Designing a minibinder for a transglutaminase-like domain

The target is a transglutaminase-like domain-containing protein from the Parcubacteria group, and the binder is an 87-residue minibinder. Every structure and outcome below is computed, not measured: likely, perhaps, but unverified.

Target sequence: MPTYPLLPADTWTAQVNPPSLSIHPKKVQTFIRRLLTPVQVQAWLHSLEYNPKDTMHTLPTILRRGRAHCLEAALSAATILEYHGYSPLILDLKSTDRLDHTLFVYQHRGCFGTVGISRDIGLAGRKPVYKNLHALAMSYAAPYIDAEACLTKYGVFDLRRTGVNWRASAKNVWAIEKAIDRVLHRPLRLSRNYIHRWRKKFIAFRREHPTGQPTYFPHQQNWI

Starting binder sequence: SEERREELRKEFFEDILDLFEQFIFQVEYLVEEFLEALRFSKSAGKDGSSVENAVRFFFDDIEYTTEMFLEDVVFAIKEYLKELRKA

The predicted pose of the binder on its target:
């Protein structure tokens, strides 16, 4: 099903034309050639330490340092998978606390999936089992709810529309955040009862487990 | 134990009501997307096959959303039964 009016319908199936691999150092080129699929990239991302610092690194720096936050991971996934036929698209999830969560988003056999990382395992990637983008975004709604936050809207950004070197820049690519904020976002409608239910579960869980990962979510078989 | 069972029944009822309310919001979203697809088809001067595709996609999405709702209800029932055994 096409995604009205976020992106043209053929965005997900159009042939991609990344620049020559020669723009990357040899070690990065070898790495890109070895990671062929979203599942392989997700496994690599899980091996990284989470980056708590306010940086905006690209793939070469992330490989050297072994750490990434959610957007840095999404940029790395997009850079790698563009060479394997995936359009370099980012799913952006906005919340009431104005913190973004971002993931690489792709389509496989007509269904949408993601690749990415977070401090919270429930906010990492998804198998391509979601029939539309709204359903994919909704799969993050419950895991995102804590004592104060909830998701409010989602959008998709095409990295090819930015003027910065998101693939290989040695410098922080700060402009990407602003570019993502400017795309059309569609609302996620969460009822007050839905938010209250999950928030109550979170508060109860945190009382018994101050630092653990919540375990009470449905559909965890779809998490990667 | 009897107080715990009453708490579980209330919580289960609230969970079921929440699932219905959220399902309604999902349907509202799908109706809005359908109406936008119809407006886009008319603006672009598209023929009847574009309208037929929009209708088919809408029904496919309703079916999918209903299936996910039913899976959520089954999950809620199973969790309630697990907690009831502990009480």
């Amino acid at each position: 099903m096409p995604t009205y009016p976020l992106l043209p319908a053929d965005t997900w199936t159009a042939q991609v034309n990344p620049p020559s691999l020669s723009i990357h150092p040899k070690k990065v080129q070898t790495f890109i050639r070895r990671l062929l699929t979203p599942v392989q990239v997700q496994a690599w991302l899980h091996s990284l330490e989470y980056n708590p610092k306010d940086t905006m690194h690209t793939l070469p720096t992330i490989l050297r340092r072994g750490r990434a936050h959610c957007l840095e991971a999404a940029l790395s996934a997009a850079t790698i998978l563009e060479y394997h036929g995936y359009s370099p698209l980012i799913l952006d999830l906005k919340s009431t606390d104005r913190l973004d969560h971002t993931l690489f988003v792709y389509q496989h056999r007509g269904c949408f999936g993601t690749v990415g990382i977070s401090r919270d395992i429930g906010l990492a990637g998804r198998k391509p089992v979601y029939k539309n983008l709204h359903a994919l975004a909704m799969s993050y709604a419950a895991p995102y709810i804590d004592a104060e936050a909830c998701l409010t809207k989602y959008g998709v950004f095409d990295l090819r529309r930015t003027g910065v070197n998101w693939r290989a820049s040695a410098k922080n690519v700060w402009a990407i955040e602003k570019a993502i904020d400017r795309v059309l976002h569609r609302p996620l409608r969460l009822s007050r009862n839905y938010i209250h239910r999950w928030r109550k579960k979170f508060i109860a869980f945190r009382r018994e487990h101050p630092t653990g990962q919540p375990t009470y979510f449905p559909h965890q078989q779809n998490w990667i | 134990s009897e107080e715990r069972r009453e708490e579980l029944r209330k919580e289960f009822f609230e969970d079921i009501l929440d699932l219905f309310e959220q399902f309604i919001f999902q349907v509202e979203y799908l109706v809005e997307e359908f109406l936008e697809a119809l407006r886009f088809s008319k603006s672009a001067g598209k023929d009847g096959s574009s309208v037929e595709n929009a209708v088919r996609f809408f029904f496919d999405d309703i079916e999918y959303t209903t299936e996910m709702f039913l899976e959520d209800v089954v999950f809620a029932i199973k969790e309630y039964l697990k907690e009831l055994r502990k009480a």

In the starting model, two binder helices hold the target. Along helix 1, D15 forms a salt bridge with the target's R197, E28 and E32 both pair with R189, and Q22 hydrogen-bonds to the backbone of R189 and S191. F25 covers R189, L190 and S191, while Y29 sits further along, near H134 and Y154. On helix 2, D61 hydrogen-bonds to N132, Y64 rests on K131, D72 hydrogen-bonds to H219, and F75 lies against P218. The surface is mostly loop, with basic residues and exposed backbone beside greasy patches. Each variant below is compared with the incumbent, the best design so far.

The first mutation is Y29L, in helix 1. Y29 packs against H134 and hydrogen-bonds to Y154. What Y29L does to predicted binding is weaken it, by a large margin, and the incumbent stays. The model finds no trustworthy placement for this variant, so there are no new contacts to read. A likely factor is that leucine cannot replace the tyrosine's hydrogen bond.

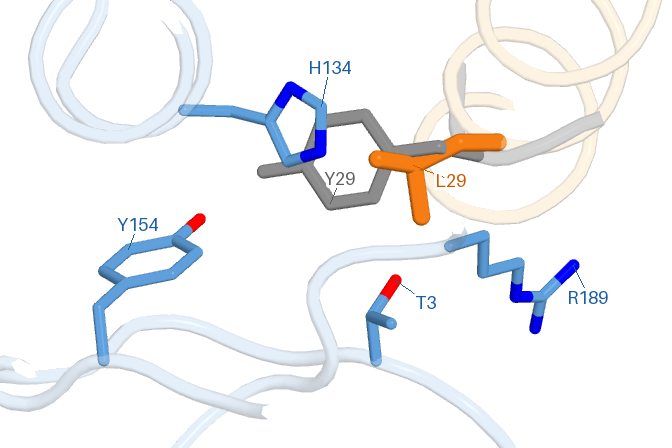
Close-up of Y29L, with the old side chain in gray, the new one in orange and target residues T3, H134, Y154 and R189 in blue. Dashes in these pictures mark polar contacts in a single prediction; the text goes by what most predictions agree on, which may be fewer bonds.

Next is M68L, in helix 2, where M68 has no steady contact with the target. The M68L variant's predicted grip on the target is tighter than before, and it becomes the incumbent. L68 only grazes A135, but nearby Y64 now packs on A135 too and hydrogen-bonds to the backbone of K131. E28 loses its salt bridge with R189. The gain probably owes more to Y64's new contacts than to leucine's own.

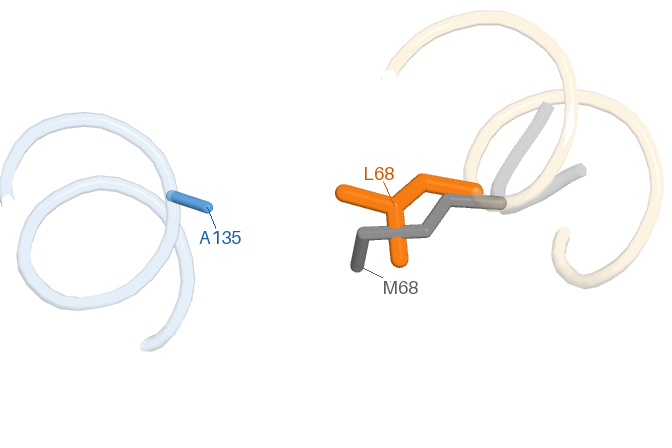
Close-up of M68L beside A135 of the target.

Q26N shortens a polar side chain in helix 1. Q26 hydrogen-bonds to H134. In the Q26N variant, the predicted interaction with the target is greatly strengthened, and the mutation is carried forward. N26 trades the hydrogen bond for packing on H134. Around it, Q22 reaches M138, and Y29 now packs on Y154 and R186. The smaller side chain may let its neighbors settle closer, which would outweigh one lost hydrogen bond.

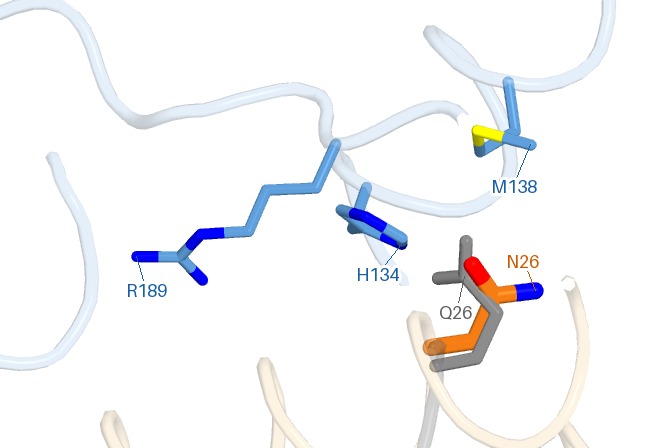
Close-up of Q26N, with H134, M138 and R189 of the target.

Y29D returns to position 29, where the tyrosine now packs on H134, Y154, R186 and P187 and hydrogen-bonds to Y154 and R186. Bottom line on Y29D: predicted binding is essentially unaffected, and the incumbent stays. D29 hydrogen-bonds to H134 and to the backbone of R189, and forms a salt bridge with R189. E33 takes up a hydrogen bond to Y154, though D18 loses its packing on N193. The aspartate's negative charge, well matched to arginine, plausibly makes up for the lost aromatic ring.

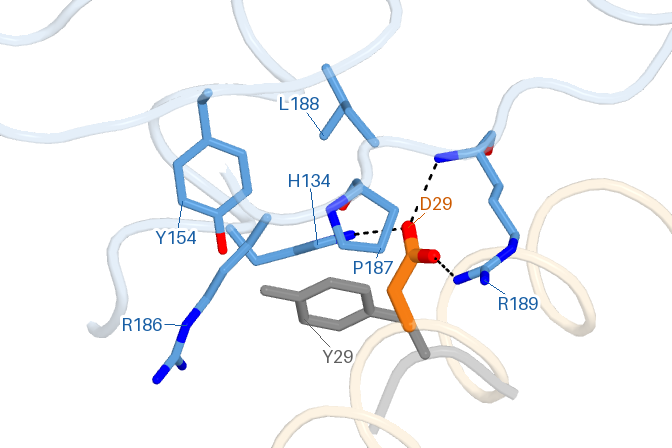
Close-up of Y29D, with H134, Y154, R186, P187, L188 and R189 of the target.

E33V/F34M/A37E changes three residues toward the end of helix 1. E33 forms a salt bridge with R186; F34 and A37 have no steady contact. Entry note: the E33V/F34M/A37E variant is predicted to bind the target far less tightly than the incumbent, which stays. V33 and M34 touch nothing steadily, and E37 only brushes T3. N26 loses H134, and Y29 loses its packing on Y154 and R186. Removing a negative charge that faces an arginine is a likely contributor, but the three mutations are not separated.

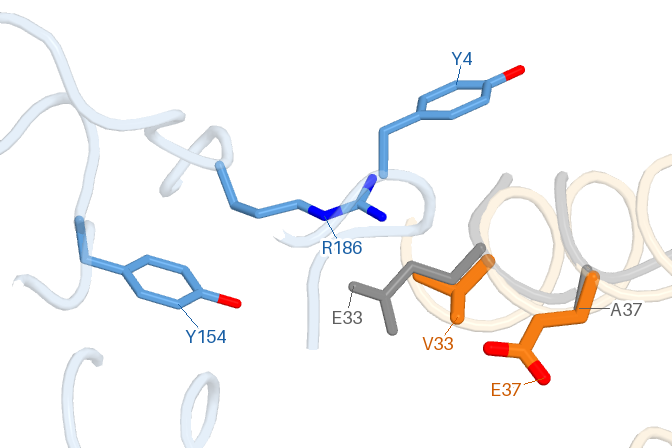
Close-up of E33V and A37E, with Y4, Y154 and R186 of the target.

E11Q removes a negative charge near the start of helix 1, where E11 makes no steady contact. Note re E11Q: it leaves predicted affinity for the target about as it is, so the incumbent stays. Q11 makes no steady contact either, which fits the flat result.

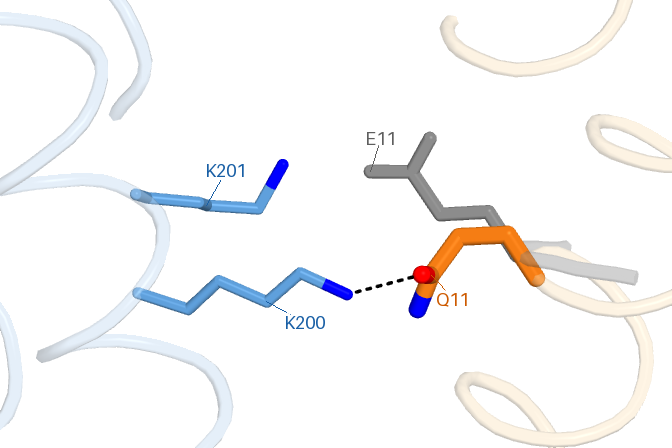
Close-up of E11Q, with K200 and K201 of the target.

Q22H/Y29Q/E33K alters three contacting residues of helix 1. Q22 packs on M138, L190 and Y194 and hydrogen-bonds to the backbone of R189 and S191; Y29 and E33 both engage R186. What Q22H/Y29Q/E33K does to predicted binding is weaken it severely, and the incumbent stays. No reliable pose emerges, so the new contacts are unknown. E33K would put a positive charge near R186, a probable source of repulsion, but the blame cannot be divided among the three.

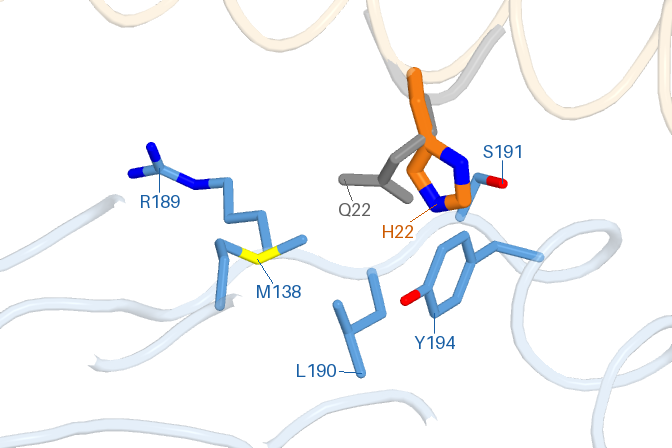
Close-up of Q22H, with the variant laid onto the earlier design's pose, beside M138, R189, L190, S191 and Y194 of the target.

Y29W keeps an aromatic ring at position 29 but makes it larger and removes the hydroxyl. The tyrosine still packs on H134, Y154, R186 and P187, with hydrogen bonds to Y154 and R186. The Y29W variant's predicted grip on the target is much looser than before, and the incumbent stays. W29 keeps only H134, and N26 loses its own packing there. Aromaticity alone seems not to be enough; the lost polar contacts probably matter.

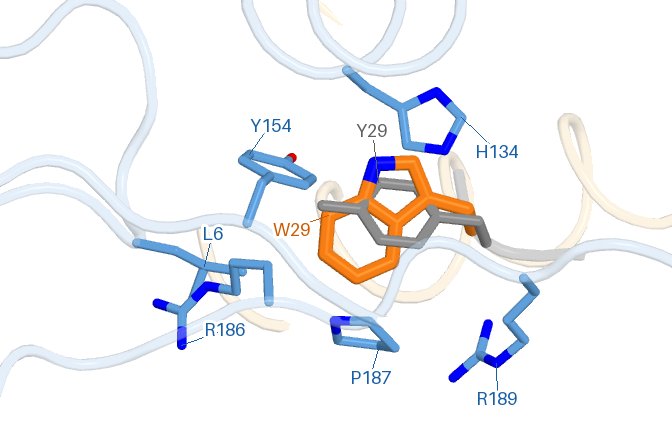
Close-up of Y29W, with L6, H134, Y154, R186, P187 and R189 of the target.

F57R/D61N/Y64H falls on helix 2. F57 has no steady contact, D61 hydrogen-bonds to N132, and Y64 packs on Y130, K131, N132 and A135 while hydrogen-bonding to the backbone of K131. In the F57R/D61N/Y64H variant, the predicted interaction with the target is strengthened, and all three mutations are carried forward. R57 still touches nothing steadily. N61 keeps its hydrogen bond and also packs on N132, while H64 keeps Y130, K131 and the backbone bond. L68 gains Y130, E71 hydrogen-bonds to H219, and F75 reaches Y216; Y29 no longer packs on Y154. The added contacts along helix 2 may explain the gain, but not which mutation drives it.

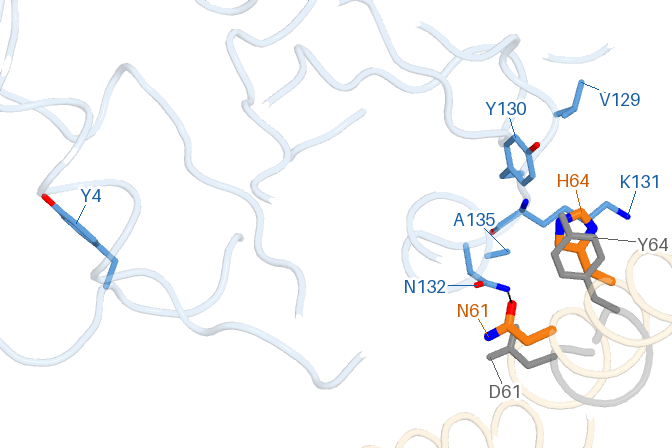
Close-up of Y64H and D61N, with Y4, V129, Y130, K131, N132 and A135 of the target.

L30Y puts a larger, polar aromatic in helix 1, where L30 has no steady contact. Bottom line on L30Y: predicted binding is about unchanged, and the incumbent stays. Y30 packs on and hydrogen-bonds to both N132 and H134. The contacts do not explain why these additions bring no benefit.

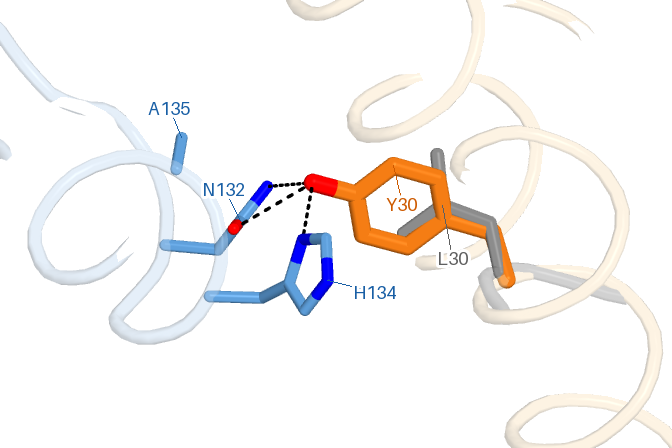
Close-up of L30Y, with N132, H134 and A135 of the target.

E21D/F25L/D72V spans both helices. E21 packs on S191 and hydrogen-bonds to N193, F25 covers R189, L190 and S191, and D72 packs on and hydrogen-bonds to H219. Entry note: the E21D/F25L/D72V variant is predicted to bind the target about as tightly as the incumbent, which stays. D21 keeps N193 but loses S191, L25 keeps all three of its neighbors, and V72 swaps H219 for P218. D18, L19 and L68 gain contacts with R197, Y194 and H219, while Y29 loses P187. Leucine is still greasy enough to cover the F25 patch, and the other gains and losses may roughly cancel.

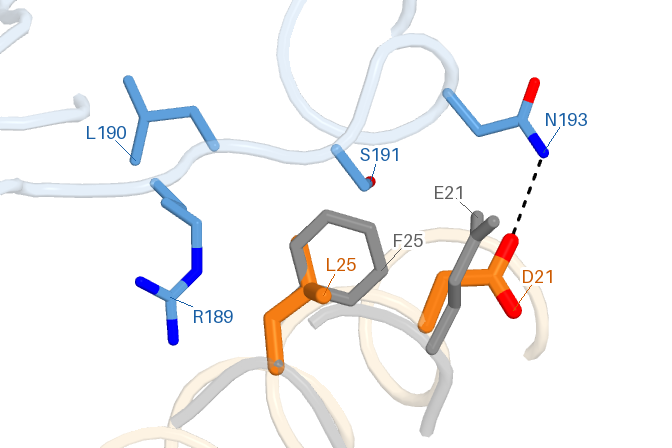
Close-up of F25L and E21D, with R189, L190, S191 and N193 of the target.

E21F/Y29L/L68F places three hydrophobic residues where E21 holds S191 and N193, Y29 packs on H134, R186 and P187 and hydrogen-bonds to Y154, and L68 packs on Y130. Note re E21F/Y29L/L68F: it sharply weakens predicted affinity for the target, and the incumbent stays. F21 merely skims N193, L29 packs on H134 and R189, and F68 adds H219 to Y130. Lost hydrogen bonds at 21 and 29 are the likely cost, though their shares are unresolved.

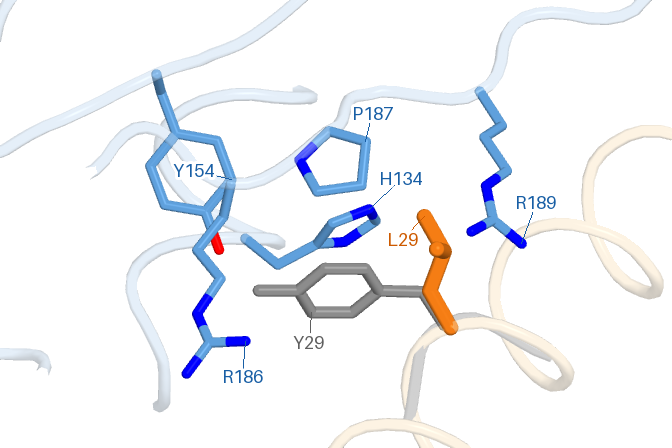
Close-up of Y29L in this variant, with H134, Y154, R186, P187 and R189 of the target.

L19I/F25Y/F75L again touches both helices. L19 only grazes R197, F25 covers R189, L190 and S191, and F75 packs on Y216, F217 and P218. What L19I/F25Y/F75L does to predicted binding is weaken it, and the incumbent stays. I19 and Y25 keep their predecessors' contacts, but L75 gives up Y216 and F217 for H219. L68 loses Y130 and E71 loses H219, while D18 gains R197. The smaller, non-aromatic side chain at 75 is a plausible cause, though not an isolated one.

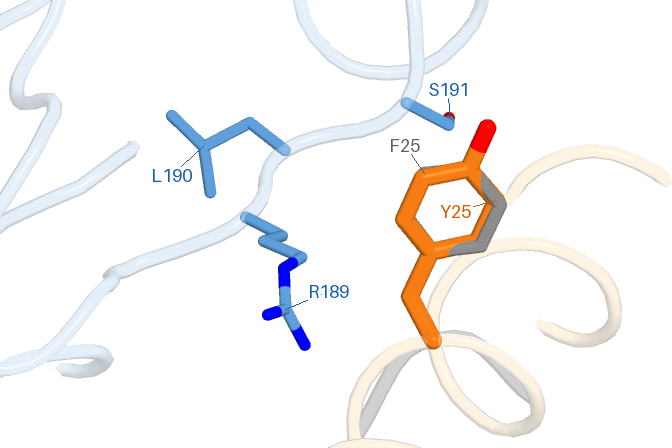
Close-up of F25Y, with R189, L190 and S191 of the target.

E32D shortens an acidic side chain in helix 1, where E32 forms a salt bridge with R189. The E32D variant's predicted grip on the target is about as tight as before, and the incumbent stays. D32 makes no steady contact, perhaps because it is too short, but E28 takes over the salt bridge with R189. That substitution may be why the loss costs so little.

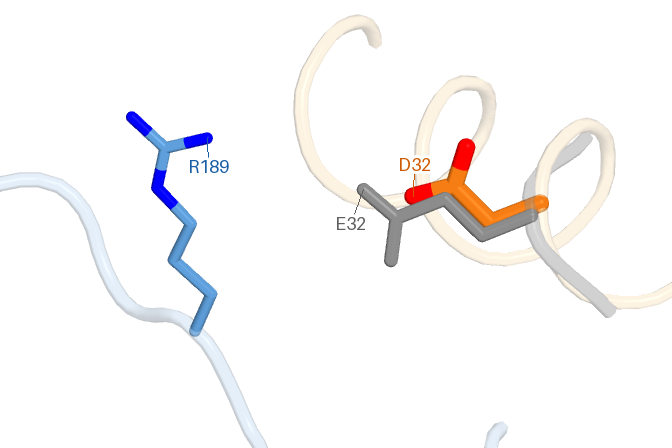
Close-up of E32D beside R189 of the target.

F25Q/Y29H/E36K changes three contacting residues of helix 1: F25 on its R189–S191 patch, Y29 on H134, R186 and P187 with its hydrogen bond to Y154, and E36 in a salt bridge with R186. In the F25Q/Y29H/E36K variant, the predicted interaction with the target is badly weakened, and the incumbent stays. The model cannot place this variant with confidence. E36K reverses a charge that faces an arginine, which probably hurts, but the other two mutations may contribute as well.

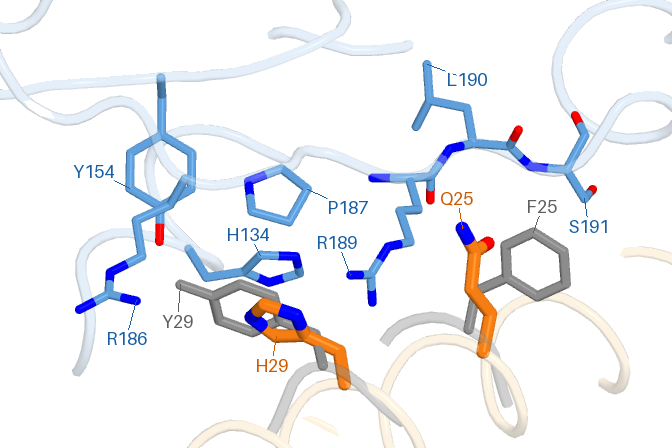
Close-up of Y29H and F25Q, with the variant laid onto the earlier design's pose, beside H134, Y154, R186, P187, R189, L190 and S191 of the target.

F25L/R56K/A76D combines F25, on that same patch, with R56 and A76 in helix 2, neither of which has a steady contact. Bottom line on F25L/R56K/A76D: predicted binding is about unaffected, and the incumbent stays. L25 keeps only S191, K56 touches nothing steadily, and D76 forms a salt bridge with R197. F75 loses Y216. The new charge pair may offset the thinner packing.

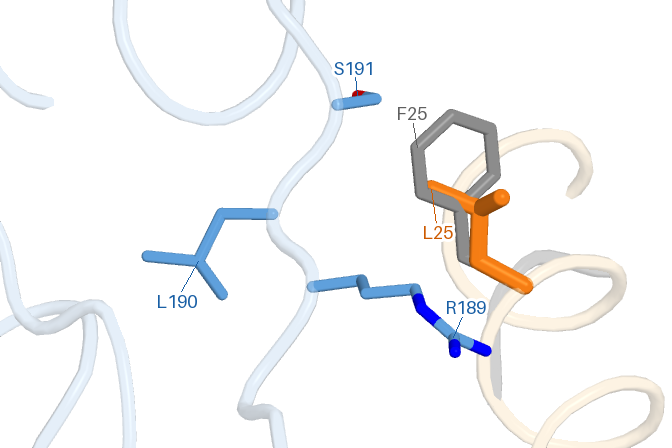
Close-up of F25L, with R189, L190 and S191 of the target.

The overall best is therefore the incumbent set by F57R/D61N/Y64H, which also carries M68L and Q26N. It is predicted to bind far better than the starting design.

Final binder sequence: SEERREELRKEFFEDILDLFEQFIFNVEYLVEEFLEALRFSKSAGKDGSSVENAVRRFFDNIEHTTELFLEDVVFAIKEYLKELRKA

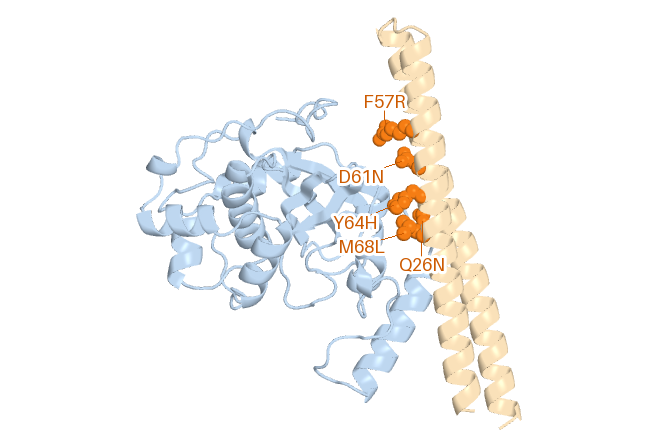
The whole final complex, with the target in pale blue, the binder in pale orange and the side chains that differ from the start as orange spheres.

What does this target want from a binder? The predictions favor acids on helix 1 facing its arginines: D15 toward R197, E32 or E28 toward R189, and E36 toward R186. Lysine at 33 or 36 is best avoided, although each was tried only alongside other mutations. Position 29 is the most telling. Tyrosine, which combines a ring with hydrogen bonding, does well, and aspartate matches it by pairing with R189. Leucine and tryptophan each do far worse alone, and glutamine and histidine appear only in failing combinations.

Next to it, a compact asparagine at 26 is favored over glutamine. Q22 is worth keeping for its bonds to the target's backbone, though its one replacement came in a group. Position 25 wants a hydrophobic side chain: phenylalanine or leucine serves, while tyrosine and glutamine appear only in weaker combinations. At 21, a side chain that can hydrogen-bond to N193 looks safer than a greasy one.

On helix 2, the predictions favor leucine at 68, and N61 and H64 as part of a successful trio. Phenylalanine at 75 suits the Y216–P218 stretch, with leucine there a suspect but unproven loss. Finally, extra contacts are no guarantee of a gain, as L30Y shows.